Reading a nanobody interface with a copper-binding protein

The target is a copper-binding protein from an Acidobacteriota bacterium, possibly a single domain of it.

Target sequence: MGPPGYPPPVMNQPYPATGIVVLINRQEGWIEINHDEIKGLMPAMQMEFWVKDKALLDNAKAGDRVDFTIIETPKGEYLTELRRATSNSPSP

Starting nanobody: QVQLVESGGGLVQPGGSLRLSCAASGSISSIRSNGWYRQAPGKQRELVAHINSNGSPYYADSVKGRFTISRDNAKNTVYLQMNSLKPEDTAVYYCNERRSGPYGSGYGGGDQYTSWGQGTQVTVSS

Computed backbone of the complex, before any changes:
Amino acid sequence: MGPPGYPPPVMNQPYPATGIVVLINRQEGWIEINHDEIKGLMPAMQMEFWVKDKALLDNAKAGDRVDFTIIETPKGEYLTELRRATSNSPSP
Amino acid sequence: QVQLVESGGGLVQPGGSLRLSCAASGSISSIRSNGWYRQAPGKQRELVAHINSNGSPYYADSVKGRFTISRDNAKNTVYLQMNSLKPEDTAVYYCNERRSGPYGSGYGGGDQYTSWGQGTQVTVSS
């Protein structure tokens, strides 16, 4: 069941998300993100996510703003896509 | 399968304090996070506090500055220190634990990675 105030998660459907990377553990295959609200899934909070593929962790480092995707499964929430946000830089 | 047992509830006067405990049994996971939820009569269950594997806490606005979540990994126990209690804090408090492992590992055993306790009553009244 999902957190109170959110509908039950839809299994294996992608949930888009954004946040700031706090820590990456390449050896174990997880990433800690201080994430914005994930609509339909959870409020803004700081969470660790296992990645579906460890190679995704090469796409980011601590301090990066990222776009990512979560799937909900019976075994856990897994990050399936991870990209550094293509943001407007501060003033040229 | 993780089994969770809450304790520490009771009757307390406004302004008082209680410390809830949530003891886990069963196997240790490589990533675990824990939450405290509460449900008052006629209301939806709400997230009160959460602690991730690295100890980073989250608090609902209604309890910030009054409640503190902590975890003792050696005792496999999560705590909720509740200070400055108000009648509005009256509810059944539930703990949960989320345990998961690497993708495809089969970690977690059964059909779900979240376990819930059966709840402990907290009543704040004069």
């Amino acid at each position: 069941m999902g957190p109170p105030g959110y509908p039950p998660p839809v299994m294996n459907q992608p949930y888009p998300a954004t946040g700031i990377v706090v820590l990456i553990n390449r050896q174990e295959g997880w990433i800690e993100i201080n994430h914005d609200e994930i609509k339909g899934l959870m409020p803004a909070m700081q969470m660790e996510f296992w990645v579906k593929d460890k190679a995704l962790l090469d796409n980011a480092k601590a301090g990066d703003r990222v776009d990512f995707t979560i799937i909900e499964t019976p075994k856990g929430e897994y990050l399936t896509e991870l990209r550094r946000a293509t943001s407007n830089s501060p003033s040229p | 399968q993780v089994q969770l047992v809450e304790s520490g509830g009771g009757l307390v006067q406004p302004g008082g304090s209680l410390r809830l405990s949530c003891a886990a049994s069963g196997s240790i996971s490589s990533i675990r996070s824990n939450g405290w939820y509460r449900q008052a009569p006629g209301k939806q269950r709400e997230l009160v506090a959460h602690i991730n594997s690295n100890g980073s806490p989250y608090y609902a606005d209604s309890v910030k500055g009054r409640f503190t979540i902590s975890r003792d990994n050696a005792k496999n126990t999560v705590y909720l220190q509740m200070n400055s209690l108000k009648p509005e804090d009256t509810a059944v408090y539930y703990c949960n634990e989320r345990r998961s492992g690497p993708y495809g590992s089969g970690y977690g055993g059964g059909d779900q990675y979240t376990s819930w306790g059966q709840g402990t009553q907290v009543t704040v009244s004069s």

Both chains are numbered sequentially, without an antibody numbering scheme. All structures and binding outcomes here are computed, and none has been measured.

The binder's CDR2 lies along the target strand from M45 to E48, with binder N52 and N54 hydrogen-bonding to nearby target E32. In CDR1, I31 rests on target W30, E48 and W50. CDR3 covers target W50 and the stretch from E72 to Y78, where binder R98 forms a salt bridge with target E77. Each step mutates the template, meaning the best design so far.

Step 1. Could N54R+S100I+G109S boost binding to the target? Prediction: yes, it likely does. In CDR2, R54 turns a hydrogen bond with target E32 into a salt bridge and lies against target L23 and W30. In CDR3, I100 trades serine's side-chain hydrogen bond to target W50 for packing against W50, G76 and Y78. Position 109 still only grazes target K75. Charge pairing and nonpolar contact may both contribute. This variant becomes the template.

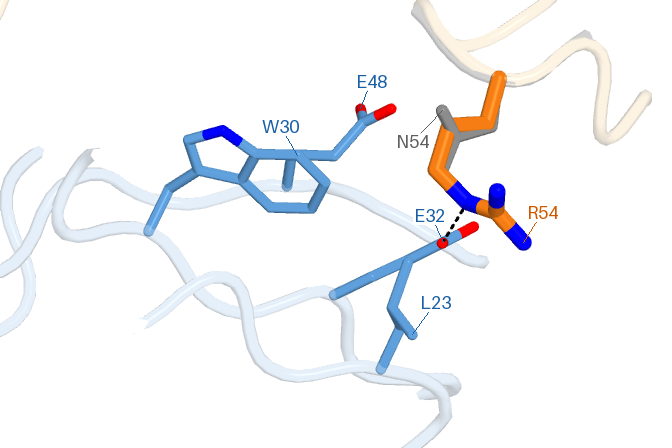
N54R (old side chain gray, new orange) with target L23, W30, E32 and E48 (blue). Only one of the repeated predictions is pictured each time, with dashes for its possible hydrogen bonds; some don't hold up in repeat predictions, and the text doesn't count them.

Step 2. Is S53R+Y58L+D111Y better, worse or the same as the template? Prediction: about the same. R53 pairs with target E48, L58 exchanges target P43 for Q46, and Y111 reaches target P7 to P9. However, the binder shifts and its I31 loses its packing, so gains and losses may cancel. The template stays.

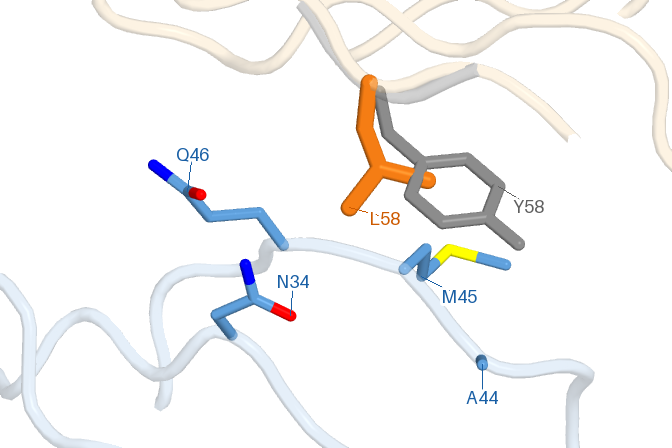
Y58L with target N34, A44, M45 and Q46, the old binder overlaid on the new pose.

Step 3. Is S33N+N52F+D111R a stronger binder? Prediction: no, far weaker. No reliable binding arrangement emerges. Binder S33 and D111 hardly touch the target in the template, whereas N52 hydrogen-bonds to target E32 and the Q46 backbone. Phenylalanine cannot make those bonds, so it is the likeliest cause.

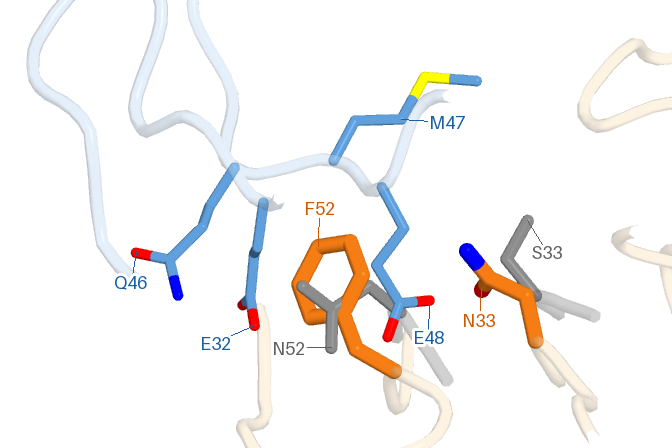
N52F and S33N with target E32, Q46, M47 and E48.

Step 4. Would N52R+G101M+P102I help or hurt the interaction? Prediction: hurt, badly. The binder cannot be placed with confidence. Arginine complements the target's glutamates in charge but may be too long for position 52. The CDR3 mutations could also disturb G101's backbone bonds to target W50 and Y78, and P102's contact with that tryptophan.

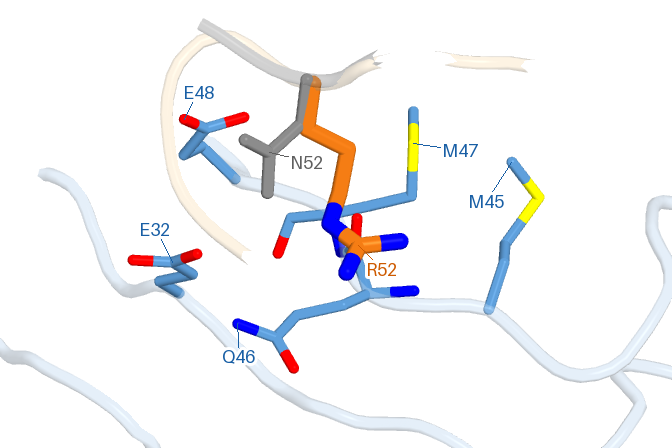
N52R overlaid on the earlier pose, with target E32 and M45 to E48.

Step 5. Should N52K+R54A+S56G be considered a downgrade? Prediction: yes, a large one. The modelled complex is too uncertain to read. These CDR2 mutations replace the asparagine, remove the arginine paired with target E32 and delete the serine side chain resting on target Q46. Lysine apparently cannot make up for all that.

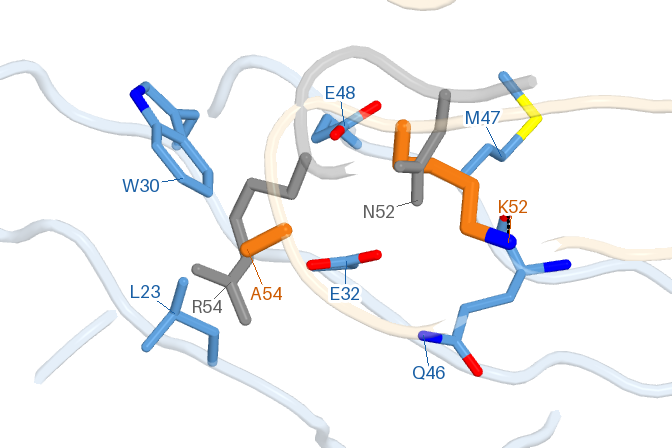
N52K and R54A with target L23, W30, E32 and Q46 to E48.

Step 6. Could N52Y+G101Y+P102F strengthen binding? Prediction: no, it likely weakens it greatly. Again there is no dependable pose. Aromatic rings replace compact residues beside target E32 and W50, so crowding at either site is plausible.

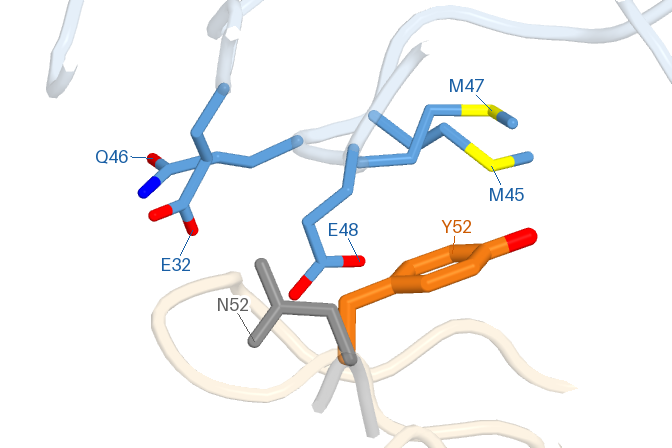
N52Y with target E32 and M45 to E48.

Step 7. How does S33N+N52R compare with the template? Prediction: far worse. No credible arrangement appears even with CDR3 unchanged. Binder S33 only brushes target M47, so suspicion falls mainly on losing N52's hydrogen bonds, although S33N is not cleared.

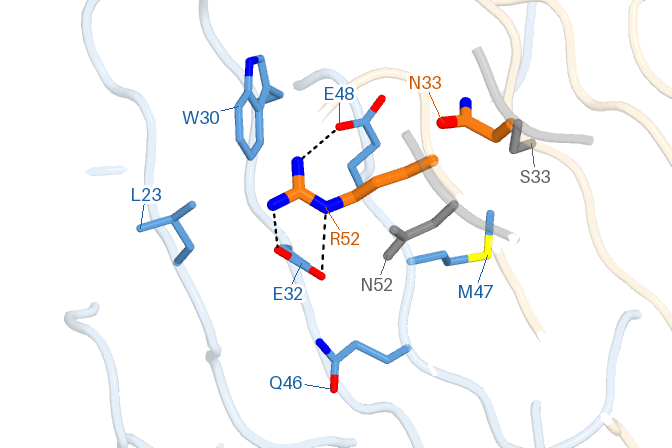
N52R and S33N with target L23, W30, E32 and Q46 to E48.

Step 8. Does S53F+G101S make a stronger binder? Prediction: yes, stronger. F53 keeps the backbone bond to target E48 and replaces serine's side-chain bond with packing. S101 retains the backbone bond to target Y78 but loses the one to W50. Binder N52 gains contact with target Q46 and a hydrogen bond to E48, suggesting a snugger CDR2. Both mutations enter the template.

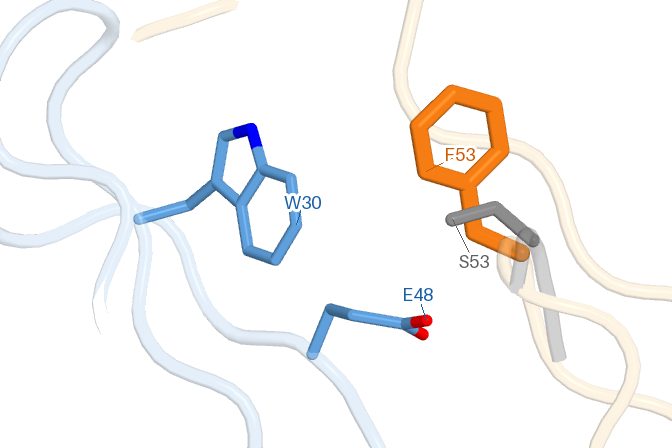
S53F with target W30 and E48.

Step 9. Would N52H+S56M+Y113E help or hurt? Prediction: hurt, severely. The pose is unreliable. Histidine can hydrogen-bond, but its ring may not fit where N52 does, and M56 adds bulk near target Q46. In CDR3, Y113 bonds to target E72 and E77, which would probably repel a glutamate.

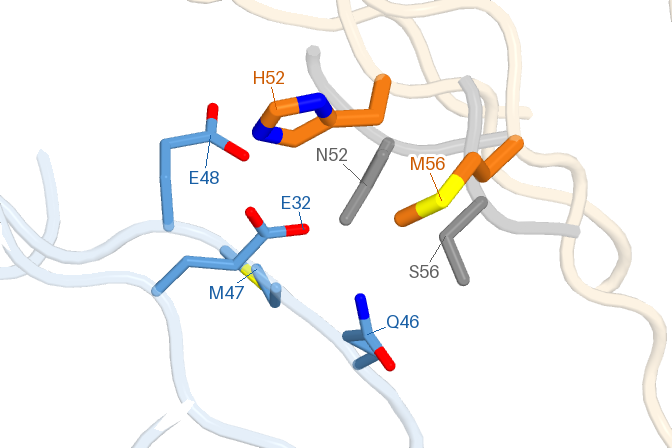
N52H and S56M with target E32 and Q46 to E48.

Step 10. Is S56G+Y113L a downgrade from the template? Prediction: yes, a downgrade. G56 loses contact with target Q46. L113 touches only target G76, giving up tyrosine's hydrogen bonds to E72 and E77 and most of its packing. The binder also shifts. Losing the hydroxyl and ring is a plausible cause, though S56G may contribute.

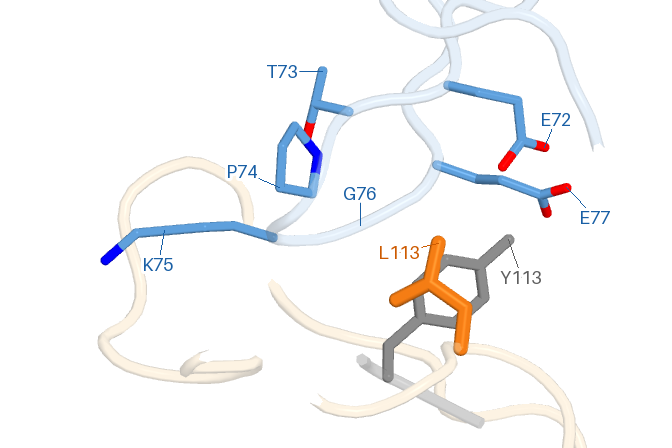
Y113L with target residues E72 to E77.

Step 11. Could I31W+I100L+P102T improve binding? Prediction: no, binding likely stays level. W31 and L100 keep packing on target W50 but lose their other partners, and T102 has no lasting contact. As the binder shifts, framework R45 and L47 meet target P4 and M45, respectively, perhaps compensating. The template stays.

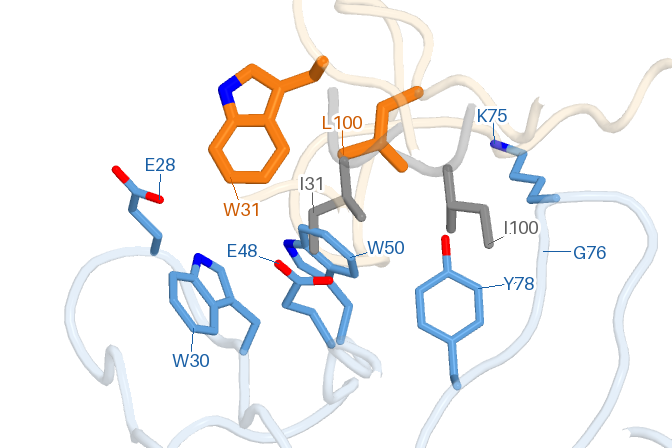
I100L and I31W with target residues including W30, E48, W50 and Y78.

Step 12. Is P102T+S109T better, worse or the same? Prediction: about the same. Position 102 loses contact with target W50, and 109 remains free of the target. The pose moves, bringing binder Y58 against target A44 and Q46. The proline's packing appears dispensable, and the template is unchanged.

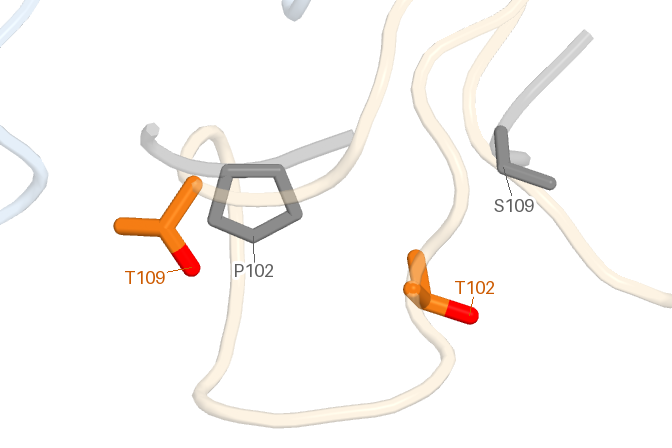
P102T and S109T, the old binder overlaid on the new pose, with no target residue near enough to draw.

Step 13. Is S101G+Q112G+T114D a stronger binder? Prediction: yes, stronger. The restored G101 loses the backbone bond to target Y78, G112 makes no lasting contact, and D114 only skims the target's N-terminus. These contacts do not explain the gain. The glycines may let CDR3 settle differently: the pose shifts, and binder S33, R45 and L47 gain packing on target M47, P4 and M45, respectively. This variant becomes the template.

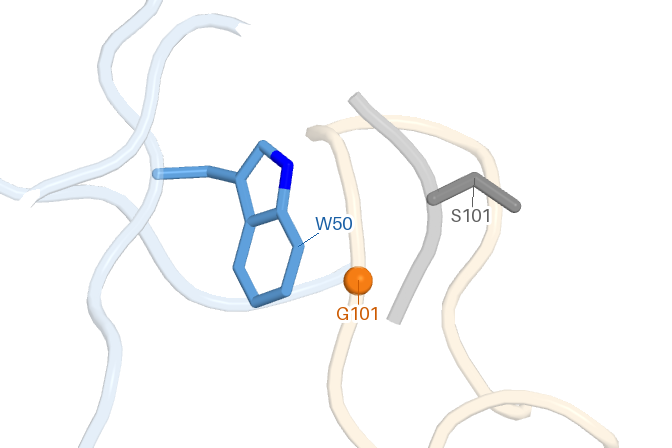
S101G with target W50.

Step 14. Would R54N+P102G+D111G help or hurt the interaction? Prediction: hurt, greatly. No trustworthy pose remains. R54N removes the salt bridge to target E32 and the side chain resting on L23. Yet the starting design has an interface with N54, so extra CDR3 flexibility from the new glycines may share the blame.

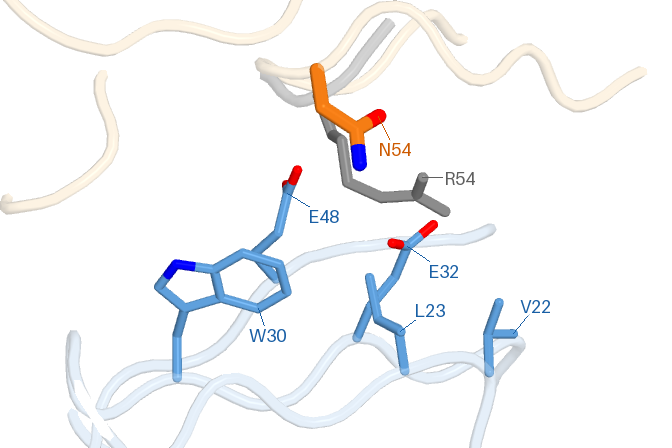
R54N overlaid on the earlier pose, with target V22, L23, W30, E32 and E48.

Step 15. Should P102E+G108Y+G112P count as a downgrade? Prediction: yes, a downgrade. E102 loses the packing on target W50, and Y108 loses glycine's backbone bond to target P74. P112 only grazes target M11. Binder Y103 and G104 also lose contacts with target T73 and K75, respectively. Replacing the glycines may prevent the loop from following the target's backbone.

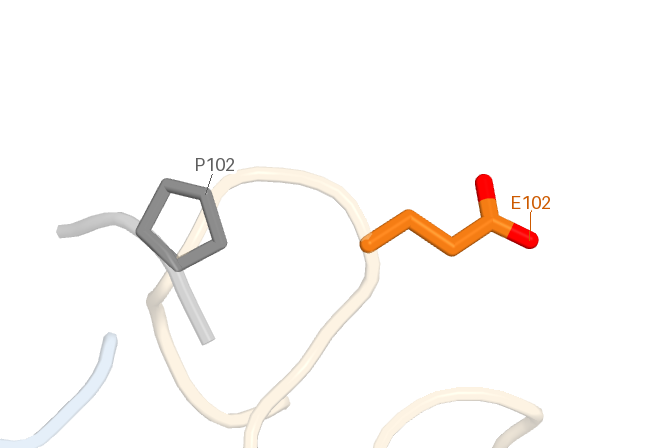
P102E, the old binder overlaid on the new pose, with no target residue near enough to draw.

Step 16. Could I31M+G106D boost binding? Prediction: no, binding likely stays level. M31 reaches target W30 and E48 as well as W50. D106 loses glycine's backbone bond to target K75 and forms no salt bridge with it. The pose shifts, the changes appear to balance, and the template stays.

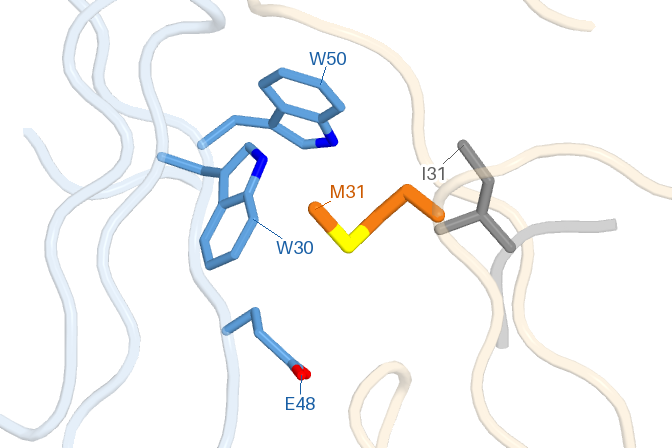
I31M with target W30, E48 and W50.

The best design comes from step 13 and is predicted to bind far better than the start, with a confidently modelled interface. It carries S53F+N54R+S100I+G109S+Q112G+T114D.

Final sequence: QVQLVESGGGLVQPGGSLRLSCAASGSISSIRSNGWYRQAPGKQRELVAHINFRGSPYYADSVKGRFTISRDNAKNTVYLQMNSLKPEDTAVYYCNERRIGPYGSGYGSGDGYDSWGQGTQVTVSS

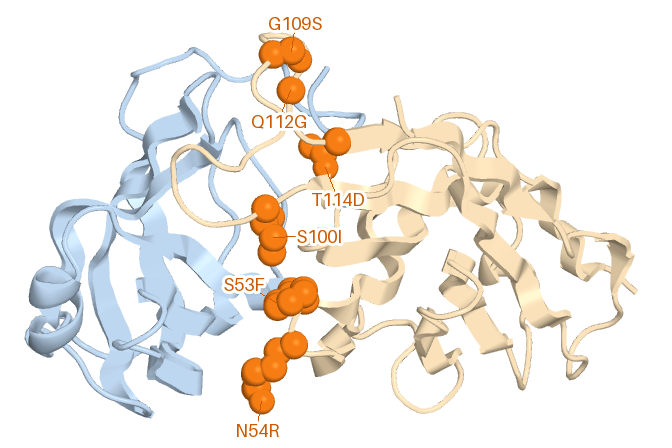
The final complex, with the target pale blue, the binder pale orange and side chains that differ from the start as orange spheres.

The predictions favor a CDR2 that hydrogen-bonds to target E32 and E48, with a compact asparagine at binder position 52 and arginine at 54. They favor nonpolar side chains at binder 31 and 100 against target W50, and binder L47, H50 and Y58 covering the target's P43 to M47 stretch. Target E72 and E77 suit a positive charge at binder 98 and a hydrogen-bonding aromatic at 113. Binder Y103 packs around target Y78, while glycines at 104, 106 and 108 bond to the backbone of target P74 and K75.

Above all, the predictions argue against larger residues at binder 52: every variant carrying one fares far worse, though always alongside other mutations. They also discourage giving up R54 or Y113, or loading the CDR3 glycine positions with bulky or rigid residues. Binder positions 31, 102 and 109 tolerate some substitutions.